Designing a Minibinder for a Bacterial Aldoketomutase

Our target is a bacterial aldoketomutase, with this sequence: MSMKAKRLLHTRLRISNLEESIKFFTQVLGMNVVRQTKSPRGSVLTFLRIAGSEEEIELCYYPESGKVDVPPDLIHLAFEVDNLEQFGIHSSKLGYPFSDGPTITSSGTKFAFIDGPDGYEIELIERKENDSI

The minibinder we start from is: GKEPKEASYNILVEVKKKGEEITLLININGFKKKDGEIYFNFNVLLLDPEFGLFDAPDEEELEEYLEKTLDKKEVEEAMKKVEKALEELIEELR

A model of the two together, with the target as the first chain:
Amino acid sequence: MSMKAKRLLHTRLRISNLEESIKFFTQVLGMNVVRQTKSPRGSVLTFLRIAGSEEEIELCYYPESGKVDVPPDLIHLAFEVDNLEQFGIHSSKLGYPFSDGPTITSSGTKFAFIDGPDGYEIELIERKENDSI
Amino acid sequence: GKEPKEASYNILVEVKKKGEEITLLININGFKKKDGEIYFNFNVLLLDPEFGLFDAPDEEELEEYLEKTLDKKEVEEAMKKVEKALEELIEELR
């Protein structure tokens, strides 16, 4: 049997603060809000994507479920950037300095981390030109 | 690499109305067709859990929507930011 999933559609993140999280994903990471809906229980669901990508992040705001606090090393999301140094200056001005890195691998790949709202770790990767994965 | 076929820009607008702070997010979405023609559309979100996303197909509808919430000066300032962002997106999509 060769059954398999076809594609990853979205990743849901529970969040504590809707405005803070939307600002982070849109202003720091440059994502677009593509739809927002309210669930029957009253959760506000906000869907974001990067232009040119199909994968979405679903922000789930339901304050009655309590504070969100993601432990270190539980999960992170990785995003490609064109220039890691310039991205670091950008994110630092917005209040999100690198929490780890920058690190340069032996192949020339550069990466760093920032801590997003609620402790969601974000990896930023600058790939060397012609380094396709 | 391939030329980018989509790009976006986000503008945060913060204004004070009758003692309340109103925050709007204006998403600008740019697309490049196969023939090289570039199109834009817009989304506006009030950053309040009780509001949804408003889609505007062009600057005229965006401006009309903003006028429902912002005064004339505030709309003018927001549209200046939009026009600057459009210039940057055009350059990115070329």

Every structure and outcome here is a computed prediction, and none has been tested by experiment.

We begin with S8N+L12T, and predicted binding weakens. On the binder's first strand, Ser8 hydrogen-bonds to the target's Asn32, and Leu12 rests against the target's Lys23. The shorter threonine may cover that lysine's hydrocarbon stem less well, but this variant has no reliable modelled pose to check. We keep the starting design as the running best.

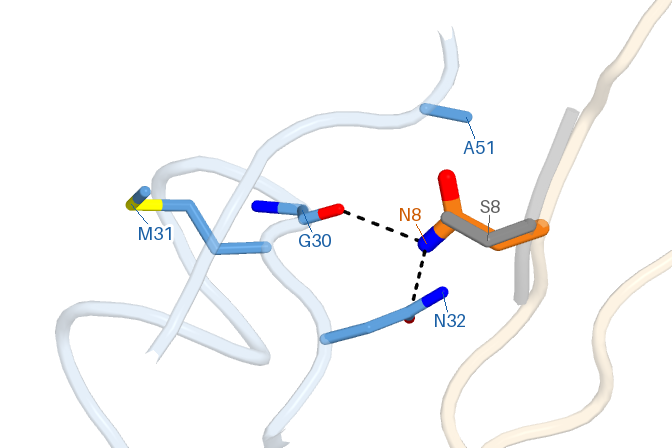
S8N near the target's Gly30, Met31, Asn32 and Ala51, with the old side chain gray, the new one orange and target residues blue. Throughout, dashed lines are the polar contacts of just the one model drawn; the text goes by what most predictions agree on, which may be fewer bonds.

In this binder, L12E+L47V reduces predicted binding. Leu47, on the binder's third strand, lies across Glu19, Ile22 and Lys23 of a target helix. Again the pose is uncertain. Trimming one leucine and replacing another with a charge plausibly thins the nonpolar cover over that helix, and we drop both mutations.

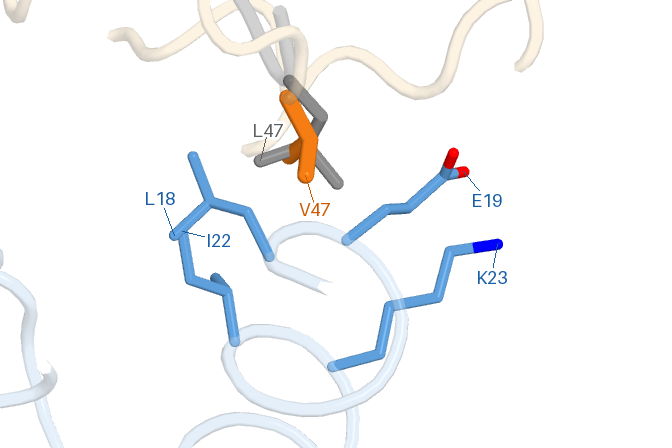
L47V beside the target's Leu18, Glu19, Ile22 and Lys23.

If I had to sum up N27Q+F51P in a word, it'd be better, and the predicted gain is large. On the binder's second strand, Asn27 hydrogen-bonds to the backbone of the target's Val33. Glutamine, one carbon longer, keeps that bond and also nestles against Asn32 and Val33. In a binder loop, Phe51 only grazes the target's Gln36, whereas proline settles against Leu18. The binder's Asn10 also gains a hydrogen bond to the target's Gln27, while Ser8 loses its bond to Asn32. Either mutation could be helping, and both enter the running best.

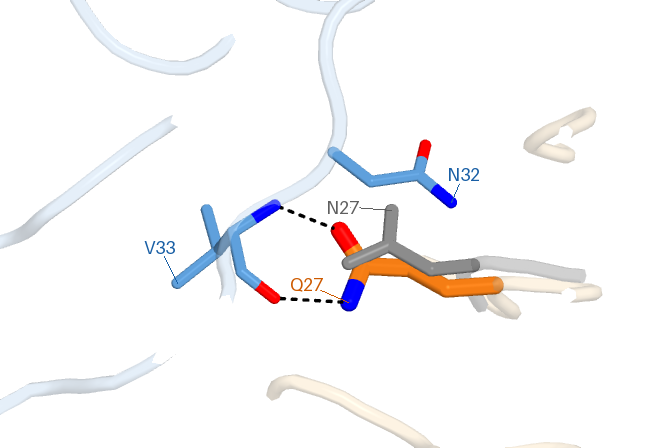
N27Q next to the target's Asn32 and Val33.

What the Q27Y+L53F variant does to predicted binding, relative to the running best, is reduce it sharply. It replaces the new glutamine along with Leu53, which sits on the binder's fourth strand against the target's Arg35. No dependable pose emerges. Two aromatic rings may be too bulky here, and we take neither.

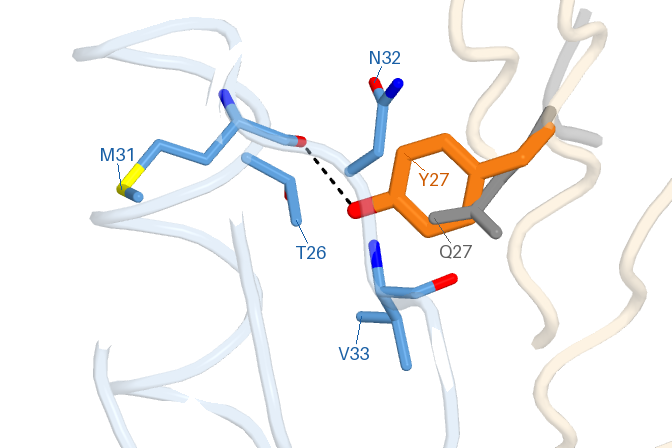
Q27Y among the target's Thr26, Met31, Asn32 and Val33.

With T23V, predicted binding weakens greatly. Thr23, on the binder's second strand, leans on the target's Glu19, while valine only brushes Glu19 and Lys23. The two side chains are nearly the same shape, so my inference is that a hydroxyl suits these charged neighbors better than a methyl. Ser8 regains its bond to Asn32, but that is no rescue, and threonine stays.

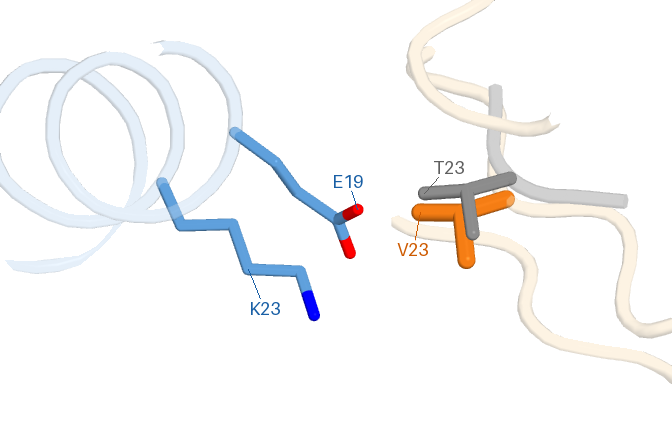
T23V facing the target's Glu19 and Lys23.

In this binder, L45Q+E50Q cuts predicted binding severely. Leu45, on the binder's third strand, covers the target's Ile22 and Val33, while the loop residue Glu50 is only just in reach of the target's Lys38. Without a trustworthy pose, I can only suspect the polar amide placed on that hydrophobic patch. The running best stands.

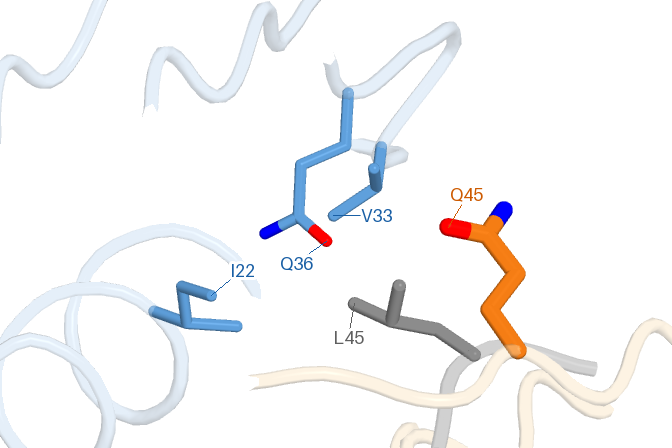
L45Q near the target's Ile22, Val33 and Gln36.

If I had to sum up the prediction for Q27F+I28L, it'd be much worse. Phenylalanine still touches the target's Val33, but its ring cannot make glutamine's hydrogen bond. Next door, Ile28 skims the target's Asn32, and leucine finds no lasting contact. The binder shifts: Ser8 and Asn10 form backbone hydrogen bonds with Asn32, while Glu6 slips off the target's Ala51 and Gly52, and Asn10 loses the backbone of Thr26. We leave this pair behind.

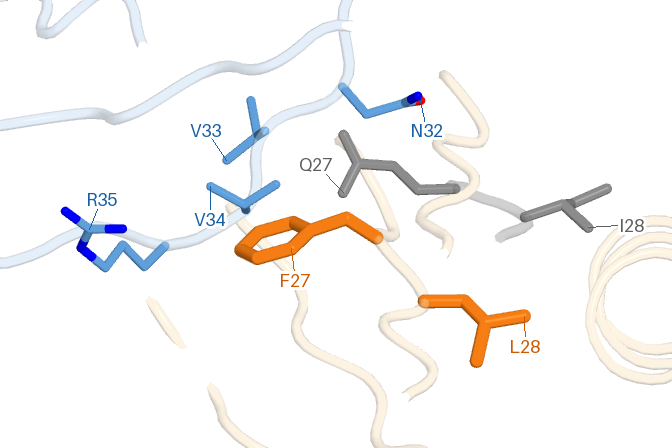
Q27F+I28L along the target's Asn32, Val33, Val34 and Arg35.

What S8N+Q27D does to predicted binding is reduce it, by a wide margin. That may surprise you, because Asn8 hydrogen-bonds to the target's Gly30 backbone and Asn32, which serine only approaches. But the shorter, charged Asp27 stops packing against Val33, although it keeps the backbone bond. The binder's Glu6 also loses its packing against Gly52, and Asn10 its bond to Asn32. The gains apparently don't cover the losses, so the running best is unchanged.

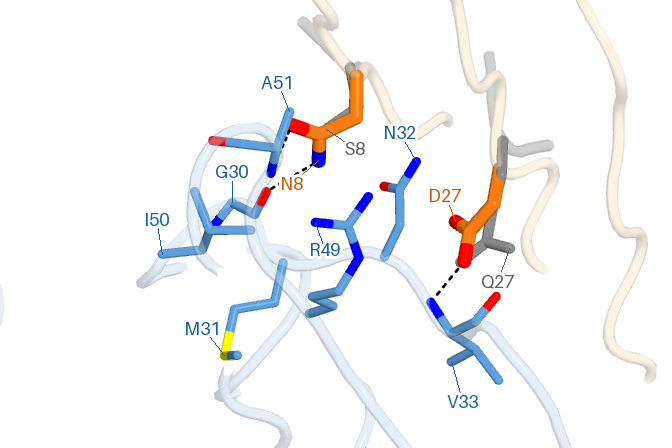
S8N+Q27D with the target's Gly30 through Val33 and Arg49 through Ala51.

With L25I, predicted binding improves. This second-strand position of the binder rests on the target's Thr26 both before and after, so the contacts don't explain the gain. Isoleucine branches close to the backbone and generally favors strands, which might steady this one. Ile25 joins the running best.

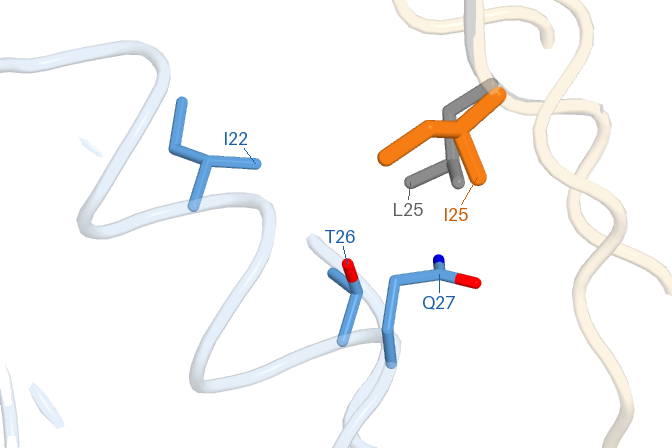
L25I beside the target's Ile22, Thr26 and Gln27.

In this binder, K2L leaves predicted binding about where it is. Position 2 lies in a loop at the start of the binder, where neither lysine nor leucine holds a contact with the target. That probably explains the indifference, and we keep lysine.

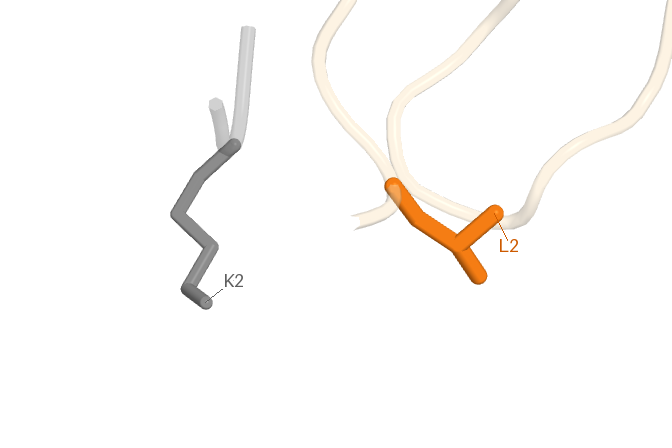
K2L, with the old binder laid onto the new pose and no target residue near enough to draw.

If I had to sum up E6K+L45N, the prediction would be far worse. Glu6, on the binder's first strand, forms a salt bridge with the target's Arg49, lies against Ala51 and Gly52, and hydrogen-bonds to the Gly52 backbone. Lysine reverses the charge and keeps none of this. Asn45 trades leucine's contact with the target's Val33 for a hydrogen bond to Gln36, and the binder takes a different pose altogether. Either loss could be responsible, and we adopt neither mutation.

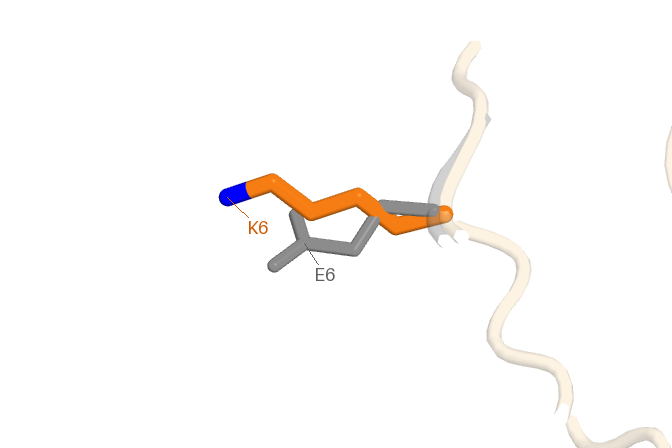
E6K, with the old binder laid onto the new pose and no target residue within drawing distance.

What the L12T+Q27N+L53F variant does to predicted binding is lower it steeply. In the running best, Leu12 touches the target's Lys23 and Gln27, the binder's own Gln27 meets Asn32 and Val33, and Leu53 meets Arg35. We are shortening two contacting side chains and enlarging a third. With no credible pose I can't divide the blame, and all three are set aside.

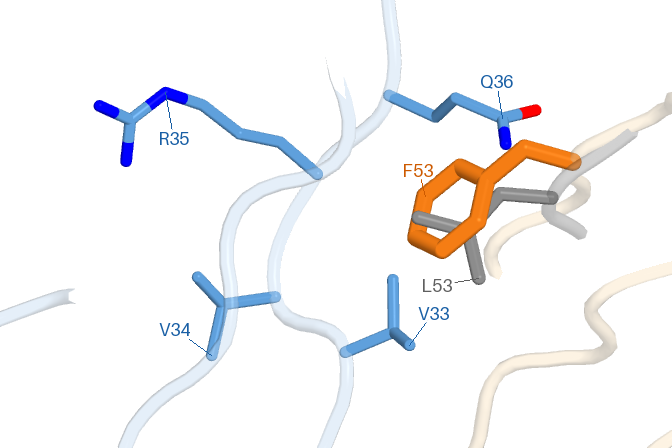
L53F alongside the target's Val33, Val34, Arg35 and Gln36.

With E6W+L45I, predicted binding falls a long way. Isoleucine preserves the contact with the target's Val33. Tryptophan keeps only Ala51, giving up glutamate's salt bridge to Arg49 and its hold on Gly52. The binder's Asn10 loses contacts with the target's Thr26, Gln27 and Asn32, despite new hydrogen bonds from Ser8 to Asn32 and Thr23 to Glu19. Losing the glutamate looks the likelier cause, and we stay with the running best.

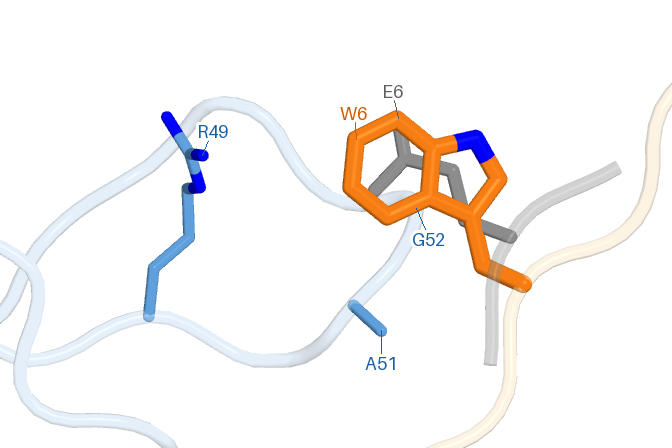
E6W next to the target's Arg49, Ala51 and Gly52.

In this binder, E6W+E14D greatly reduces predicted binding. Glu14, on the binder's first strand, makes a salt bridge with the target's Lys23 while sitting near the like-charged Glu19. The shorter aspartate might not reach the lysine, and tryptophan again removes the charge facing Arg49. The pose is too uncertain to confirm this, and both glutamates remain.

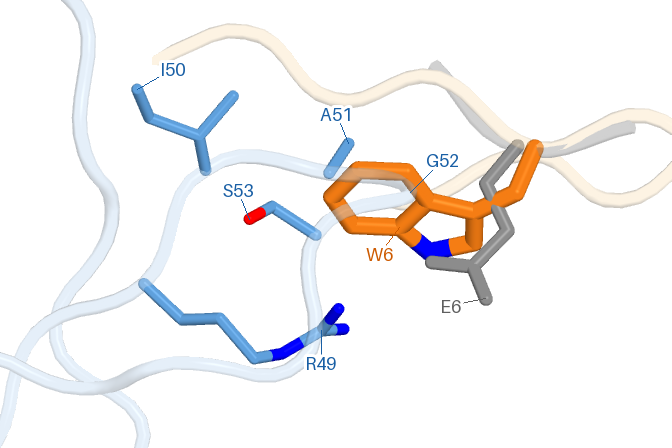
E6W, with the variant laid onto the earlier design's pose, near the target's Arg49 through Ser53.

If I had to sum up the prediction for N43D+L45V+D48K in a word, it'd be better. All three sit on the binder's third strand. Asp48 carries a negative charge close to the target's Glu19, and lysine turns that likely repulsion into a salt bridge, with packing as well. Val45 still touches the target's Val33, while Asp43 gives up asparagine's faint contact with it. Elsewhere, the binder's Leu47 gains contact with Lys23, Ser8 bonds to Asn32, and the Pro51 backbone bonds to Lys38, though Asn10 loses packing on Thr26 and its bond to Asn32. The charge reversal is an appealing explanation, but it isn't tested alone. All three mutations enter the running best.

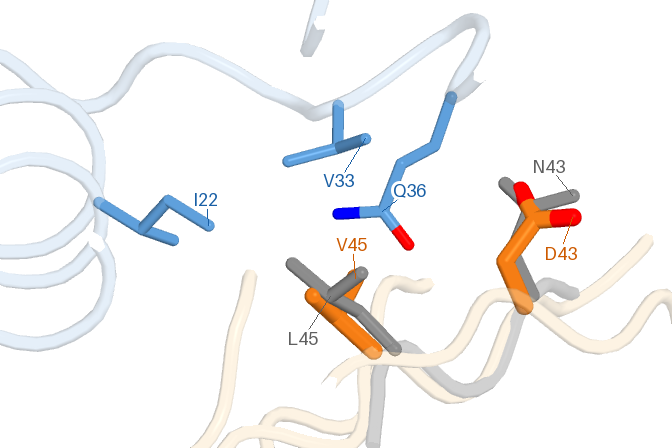
L45V+N43D near the target's Ile22, Val33 and Gln36.

What T23V+E74D does to predicted binding, relative to the running best, is reduce it. Position 74, in the binder's second helix, has no steady contact with the target either way. This time threonine and valine alike only skim the target's Glu19 and Lys23, so the contacts there don't account for the drop. The binder's Pro51 loses its backbone bond to Lys38, while Asn10 regains its bond to Asn32. The result agrees with the earlier preference for threonine, and we keep neither mutation.

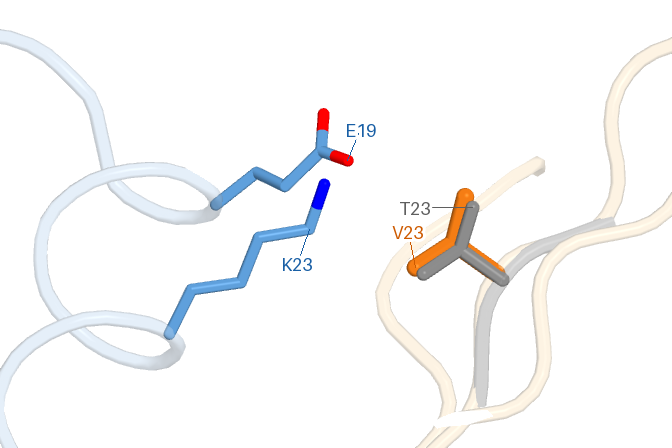
T23V close to the target's Glu19 and Lys23.

With Q27N+P51F, predicted binding weakens dramatically. Both positions return to their starting residues. Asn27 touches the target's Asn32 but loses Val33, including the hydrogen bond. Phe51 leans on Gln36, giving up proline's contact with Leu18 and the backbone bond to Lys38. The binder's Gly52 also loses a backbone bond to Gln36, Ser8 its bond to Asn32, and Leu47 its packing on Lys23. This supports glutamine and proline as a pair, without separating their roles, and we retain both.

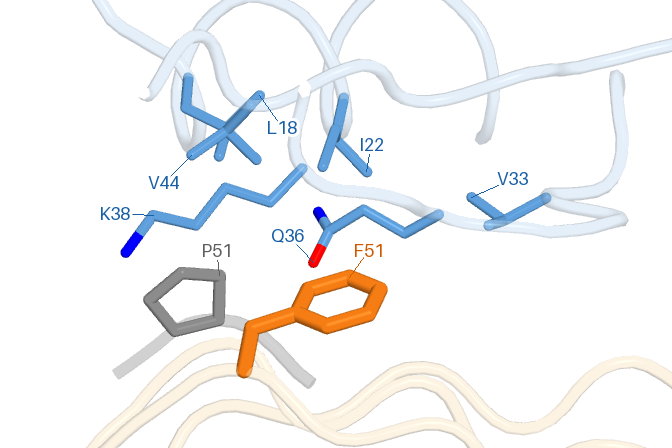
P51F among the target's Leu18, Ile22, Val33, Gln36, Lys38 and Val44.

Our best design overall carries L25I+N27Q+N43D+L45V+D48K+F51P. It is predicted to bind far better than the start, with a confidently modelled interface.

Its sequence is: GKEPKEASYNILVEVKKKGEEITLIIQINGFKKKDGEIYFNFDVVLLKPEPGLFDAPDEEELEEYLEKTLDKKEVEEAMKKVEKALEELIEELR

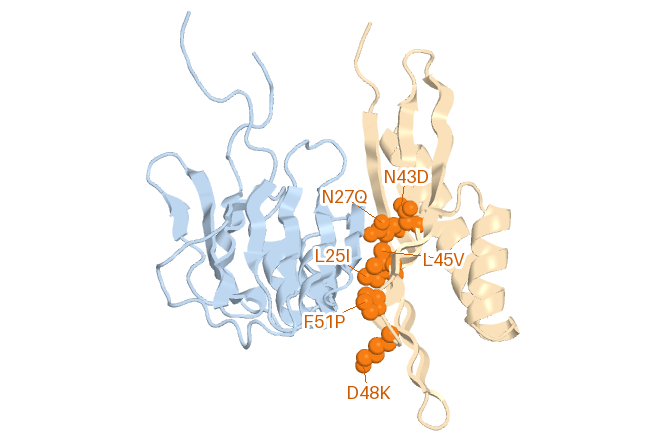
The whole final complex, with the target pale blue, the binder pale orange and the side chains that differ from the start as orange spheres.

So what does this target want? Along its strand from Asn32 to Gln36, the predictions favor amides that can pack and hydrogen-bond: Gln27 on the binder, supported by Asn29. Nonpolar side chains suit that region too, with the binder's Val45 on Val33 and Leu53 across Val33, Arg35 and Gln36. Over the target's helix, they favor the binder's aliphatic Leu12, Ile25 and Leu47, with Pro51 against Leu18, Thr23 near Glu19, and Asn10 supplying hydrogen bonds. Charges are best matched, binder to target: Glu6 to Arg49, Glu14 to Lys23 and Lys48 to Glu19.

The predictions argue against valine at binder position 23. They also disfavor replacing Glu6, putting aromatic or shorter side chains at 27, polar ones at 12 or 45, and phenylalanine at 51 or 53, though those warnings all come from combined mutations. And an extra hydrogen bond is no guarantee: the one from the binder's Ser8 to the target's Asn32 turns up in both better and worse variants.